Recognition of a stress responsive A/B barrel protein by a minibinder

The surface covered by the binder is a stretch of helix and the neighbouring strands of a stress responsive A/B barrel domain-containing protein. It mixes small and branched nonpolar side chains with glutamines, a lysine and exposed backbone.

Target sequence: MITHIVFFKLMDRSSRNIEKARDVLLSMSGKIPQLRHLEVGVDVLRSERSYDLALVTKFDSLEDLQAYQAHPVHVDVTKYIASVIESAVAVDYESEI

The starting design is a helical minibinder of 75 residues: MERLIEIFMNMSPEEKKEQHKLMKELFEIVKKNPFLRRVVANAYPEESEEDFFEDYDENDYYVYPKIAVVVLQLI

All structures and binding effects here are model predictions, and experiments might show otherwise. Each candidate is made from the baseline, the best design so far, and compared with it. Substitutions are always in the binder, and target residues are marked as such. Because substitutions come in pairs, neither partner can be assigned the outcome alone.

The first candidate changes Leu26 to Phe and Phe35 to Glu. Leu26 rests against target Thr78 and Lys79, and Phe35 lies along target Glu86, Ser87 and Ala88. With both applied, predicted binding is reduced. Phe26 also reaches target Val75, but Glu35 keeps only target Ser87. A carboxylate is probably a poor replacement for a ring covering this strand, especially near a target glutamate.

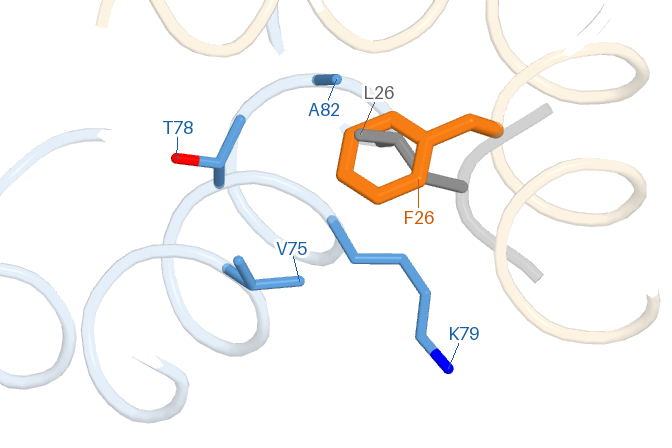
Leu26 to Phe beside target Val75, Thr78, Lys79 and Ala82, with the old side chain gray, the new one orange and target residues blue. Only one of the repeated predictions is pictured each time, with dashes for its possible hydrogen bonds; the text counts only contacts that most of the models share.

Next come Asn33 to Gln and Phe35 to Trp. Asn33, in a loop just before the strand-covering Phe35, hydrogen-bonds to the backbone of target Ala82 and Ile85. The computed consequence for complex formation is a loss. Gln33 forms neither bond, and Trp35 trades target Ala88 for Ile85. The extra methylene of glutamine plausibly carries the amide out of position.

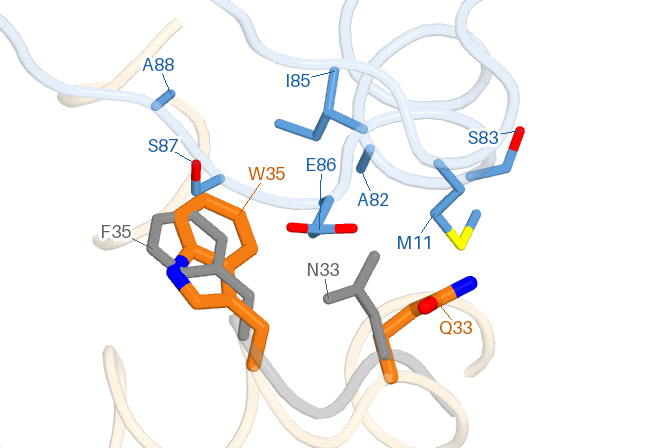
Asn33 to Gln and Phe35 to Trp, with target Ala82, Ile85, Glu86, Ser87 and Ala88.

Another candidate pairs Gln19 to Met with Val69 to Ala. Gln19 only grazes target Ala70 and Pro72, and Val69 has no lasting contact. The binder is predicted to bind more tightly, and this becomes the baseline. Met19 settles against target Pro72 and Val75, a nonpolar patch that likely suits a thioether better than an amide. Ala69 still makes no steady contact.

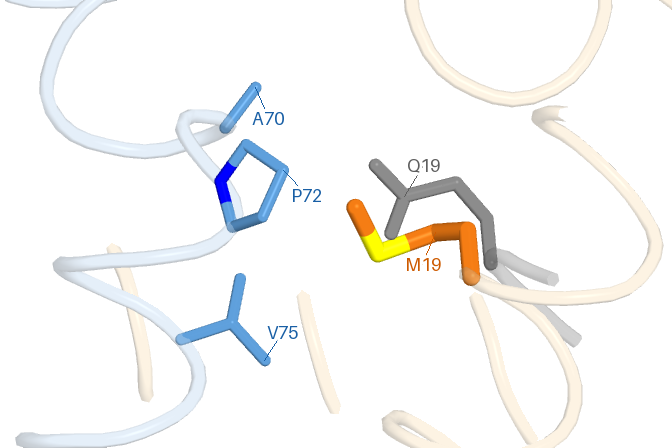
Gln19 to Met, with target Ala70, Pro72 and Val75.

Leu4 to Asn is then combined with Val71 to His. Leu4 leans on target Gln66 and Gln69, while Val71 skims target Thr78. With these applied, modelled binding is greatly reduced. Both new residues make only glancing contact, and binder Phe8 leaves target Ala70. Losing the leucine may unseat the first helix, and histidine may fit poorly in the last.

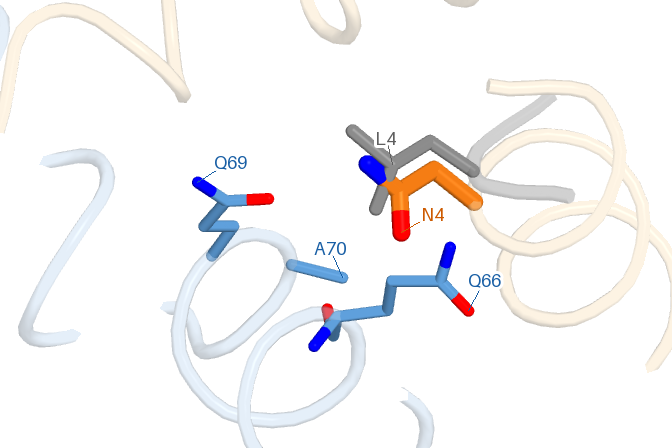
Leu4 to Asn, with target Gln66, Gln69 and Ala70.

The same Leu4 changes to Arg alongside Leu74 to Met, where the leucine touches target Ala88. The expected effect on the complex is a loss. Arg4 meets target Gln66 and Ala70 and hydrogen-bonds to Gln69, whereas Met74 only brushes target Val6, Phe8 and Ala88. The new bond seemingly cannot make up for removing two compact hydrophobic side chains.

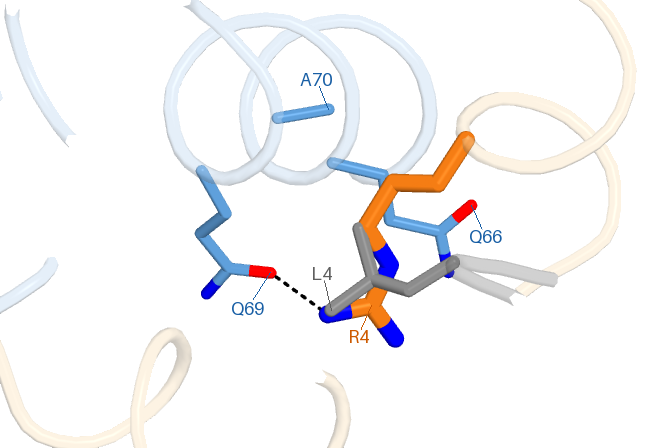
Leu4 to Arg, with target Gln66, Gln69 and Ala70.

Phe35 to Tyr comes with Leu72 to Ser. Phe35 covers the target strand, and Leu72 sits against target His74, Val75 and Thr78. In the model, the binder holds about as tightly, and the baseline stays. Tyr35 spans target Ile85 to Ser87 and hydrogen-bonds to the Ala88 backbone. Ser72 bonds to target His74 and the Gln69 backbone. These polar links may offset the lost leucine packing.

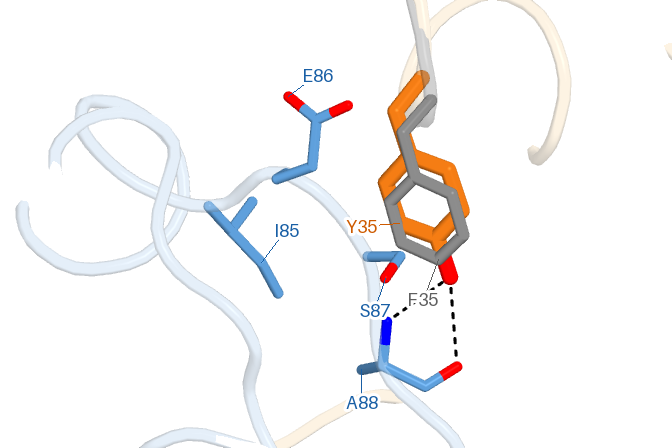
Phe35 to Tyr, with target Ile85, Glu86, Ser87 and Ala88.

The next pair is Leu22 to Phe, at a contact with target Val75, and Phe35 to Ile, on the target strand. Predicted binding is reduced. Phe22 adds target Lys79, but Ile35 falls short of target Ala88, and binder Met19 loses target Val75. Hydrophobicity alone may not suffice at position 35, and the new ring may displace Met19.

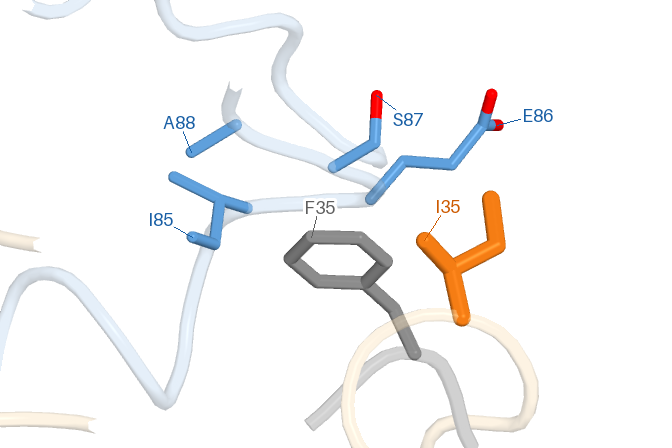
Phe35 to Ile, with target Ile85, Glu86, Ser87 and Ala88.

His20 to Leu and Pro65 to Ala alter two residues without persistent target contacts. The computed result is a gain, and both are carried forward. Neither new residue engages the target, so contacts do not explain this. Both favor helix formation more than the residues they replace, which may steady the second and last helices.

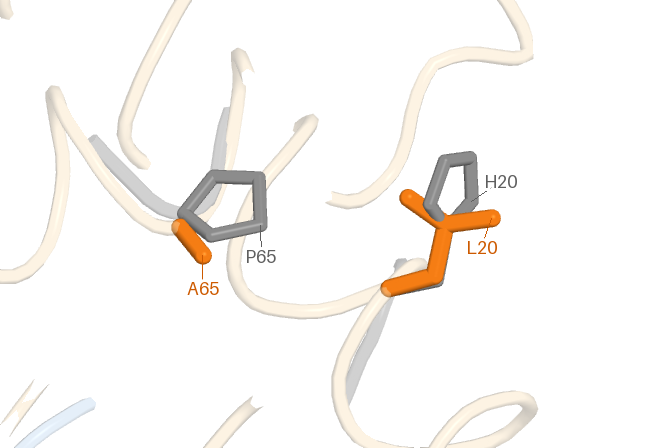
His20 to Leu and Pro65 to Ala, with no target residue near enough to draw.

Arg3 to Tyr is tried with Leu26 to Glu. Arg3 lies against target Gln66, and Leu26 against target Thr78 and Lys79. The binder is predicted to bind far less tightly. Tyr3 keeps its contact and hydrogen-bonds to target Gln69, but Glu26 hardly reaches either former partner, and binder Ile7, Phe8 and Leu22 lose contacts. A charge amid nonpolar packing is a likely cause.

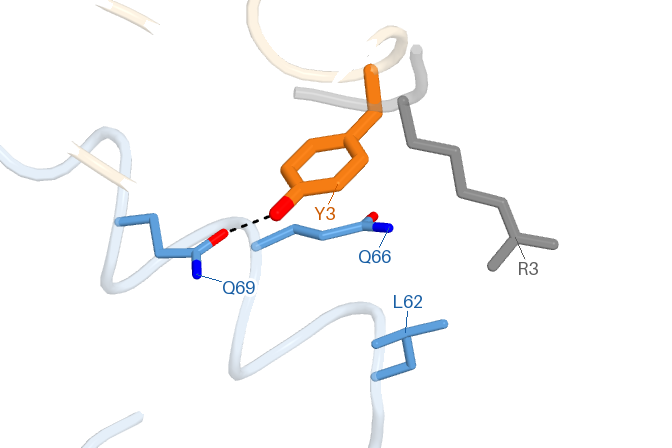
Arg3 to Tyr, with target Leu62, Gln66 and Gln69.

Phe35 to Leu and Leu72 to Met revisit the contacts with the target strand and with target His74, Val75 and Thr78. With both applied, expected binding is reduced. Met72 keeps those three partners and adds target Gln69, yet Leu35 merely grazes target Glu86. As with isoleucine, an aliphatic side chain seems unable to cover the strand as the ring does.

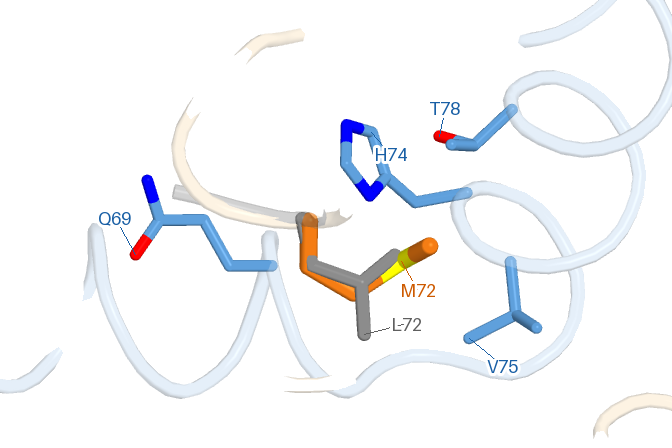
Leu72 to Met, with target Gln69, His74, Val75 and Thr78.

Arg3 to Met accompanies Glu25 to Leu. Arg3 touches target Gln66, while Glu25 forms a salt bridge with target Lys79 and lies near the like-charged target Asp76. The modelled consequence is a loss. Met3 preserves its contact, but Leu25 scarcely meets the lysine. The salt bridge is probably worth more than relief from the repulsion.

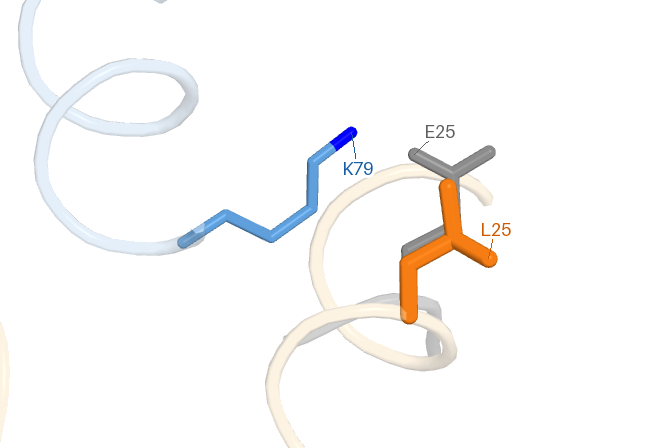
Glu25 to Leu, with target Lys79.

Ile29 to Asp is paired with Leu72 to Gln. Ile29 rests on target Lys79, Ala82 and Ser83, and Leu72 on target His74, Val75 and Thr78. The binder is computed to bind less tightly. Gln72 retains its packing and hydrogen-bonds to target His74, Thr78 and the Gln69 backbone. Asp29 loses the lysine despite their opposite charges, suggesting that this position needs nonpolar bulk.

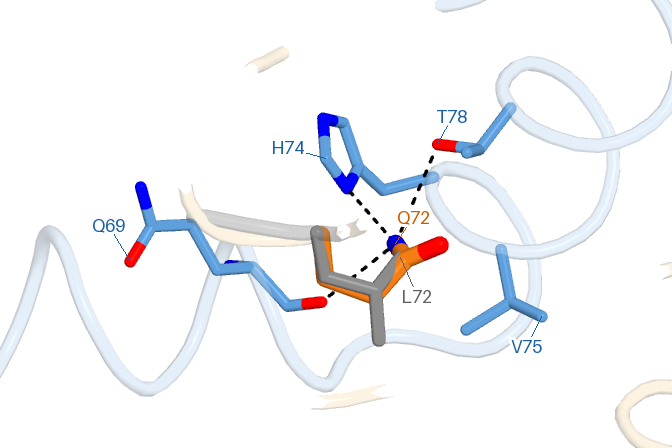
Leu72 to Gln, with target Gln69, His74, Val75 and Thr78.

Leu26 to Ile and Leu74 to Gln change the residues on target Thr78 and Lys79 and on target Ala88, respectively. With these applied, predicted binding is reduced. Ile26 keeps only the lysine, and Gln74 makes faint contact with target Val6, Phe8 and Ala88. Branching nearer the backbone may shorten the reach at 26, while an amide is ill suited to the nonpolar patch facing 74.

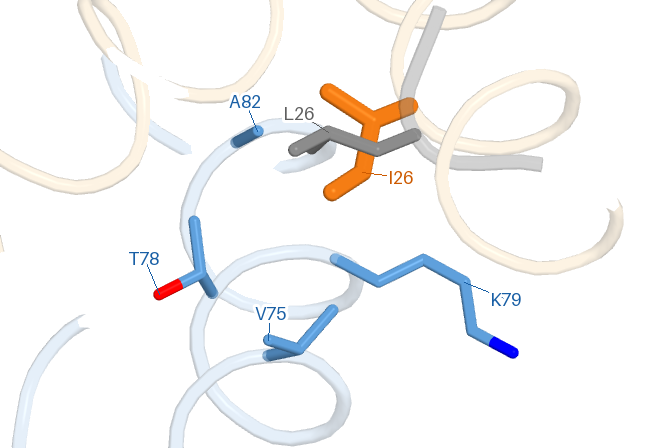
Leu26 to Ile, with target Val75, Thr78, Lys79 and Ala82.

Glu25 to Tyr comes with Ile75 to Ser. Glu25 pairs with target Lys79. The terminal Ile75 nestles among target Phe8, Thr78 and Ile81, its backbone hydrogen-bonded to target His4. The expected consequence is a loss. Tyr25 touches the lysine without a salt bridge. Ser75 bonds to target Tyr68, His74 and Thr78 but gives up His4 and Ile81, probably leaving the hydrophobic site underfilled.

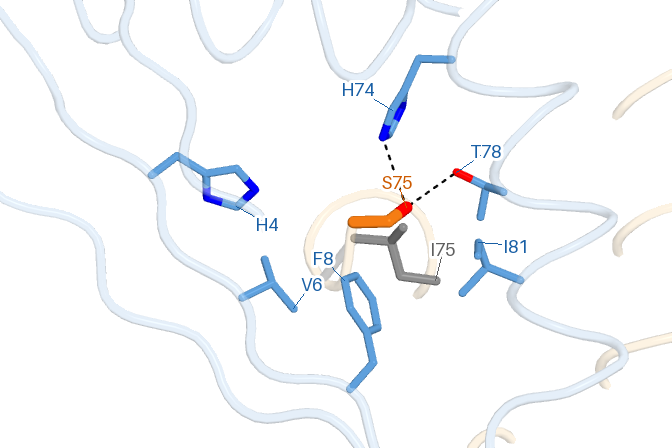
Ile75 to Ser, with target His4, Phe8, His74, Thr78 and Ile81.

Phe27 to Val and Phe52 to Leu replace two rings that have no steady contact with the target. The binder is predicted to bind more tightly, making this the baseline. The smaller residues also stay clear, though binder Glu25 no longer sits near target Asp76. Repacking within the binder may be responsible, but the contacts leave the reason open.

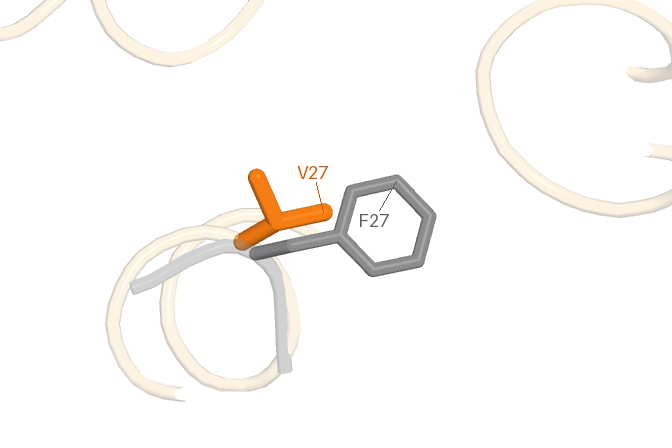
Phe27 to Val and Phe52 to Leu, in a view of the first site with no target residue in range.

Val63 to His and Val70 to Pro both fall in the last helix, where neither valine holds a target contact. With them applied, computed binding is enhanced, and both are kept. The new residues remain off the interface, while binder Met19 regains target Pro72. Proline usually disrupts a helix, and any benefit through reshaping this one is conjecture.

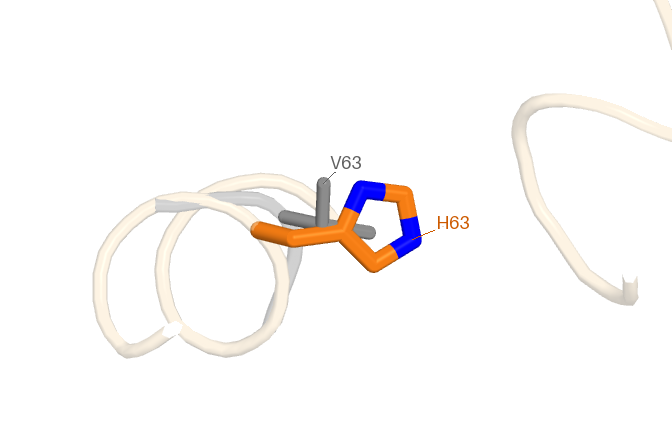
Val63 to His, with no target residue close enough to show.

Met1 to Pro and Val30 to Ile likewise involve residues without lasting target contacts. The model shows essentially no difference in binding, so the baseline stands. Neither replacement engages the target, consistent with tolerance at the chain end and for one added methyl group in the second helix.

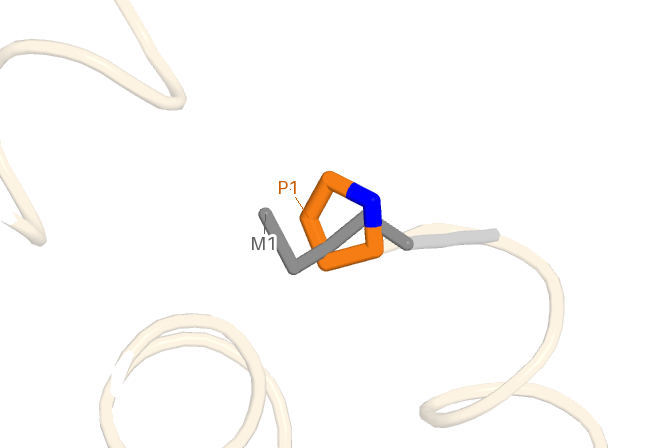
Met1 to Pro, with no target residue nearby to draw.

The best design overall carries Gln19 to Met, His20 to Leu, Phe27 to Val, Phe52 to Leu, Val63 to His, Pro65 to Ala, Val69 to Ala and Val70 to Pro. Its predicted binding is far better than that of the starting design, and the interface is modelled with confidence.

Its sequence is: MERLIEIFMNMSPEEKKEMLKLMKELVEIVKKNPFLRRVVANAYPEESEEDLFEDYDENDYYHYAKIAAPVLQLI

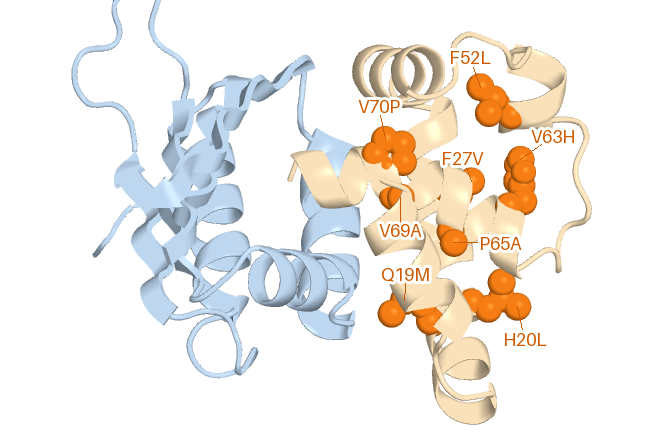
The final complex, with the target pale blue, the binder pale orange and side chains that differ from the start as orange spheres.

The predictions favor nonpolar coverage of the target's helical face: Leu4 and Phe8 near target Ala70, Met19 and Leu22 on target Pro72 and Val75, and Leu26, Ile29 and Leu36 along target Thr78 to Ile85. At the strands they favor Phe35, or possibly Tyr, together with Leu74 on target Ala88 and Ile75 against target Phe8 and Ile81. Position 72 retains leucine, although hydrogen-bonding serine is tolerated alongside Tyr35. The favored polar anchors are Glu25 for target Lys79, Asn33 for the backbone of target Ala82 and Ile85, and the Ile75 backbone for target His4.

Within the limits of paired substitutions, the predictions argue against acidic residues at 26, 29 or 35, against a non-aromatic residue or tryptophan at 35, and against giving up the salt bridge. Extra hydrogen bonds do not reliably compensate for lost hydrophobic packing. Since seven of the eight retained substitutions make no steady target contact, the predictions also favor keeping these anchors while tuning the fold that presents them.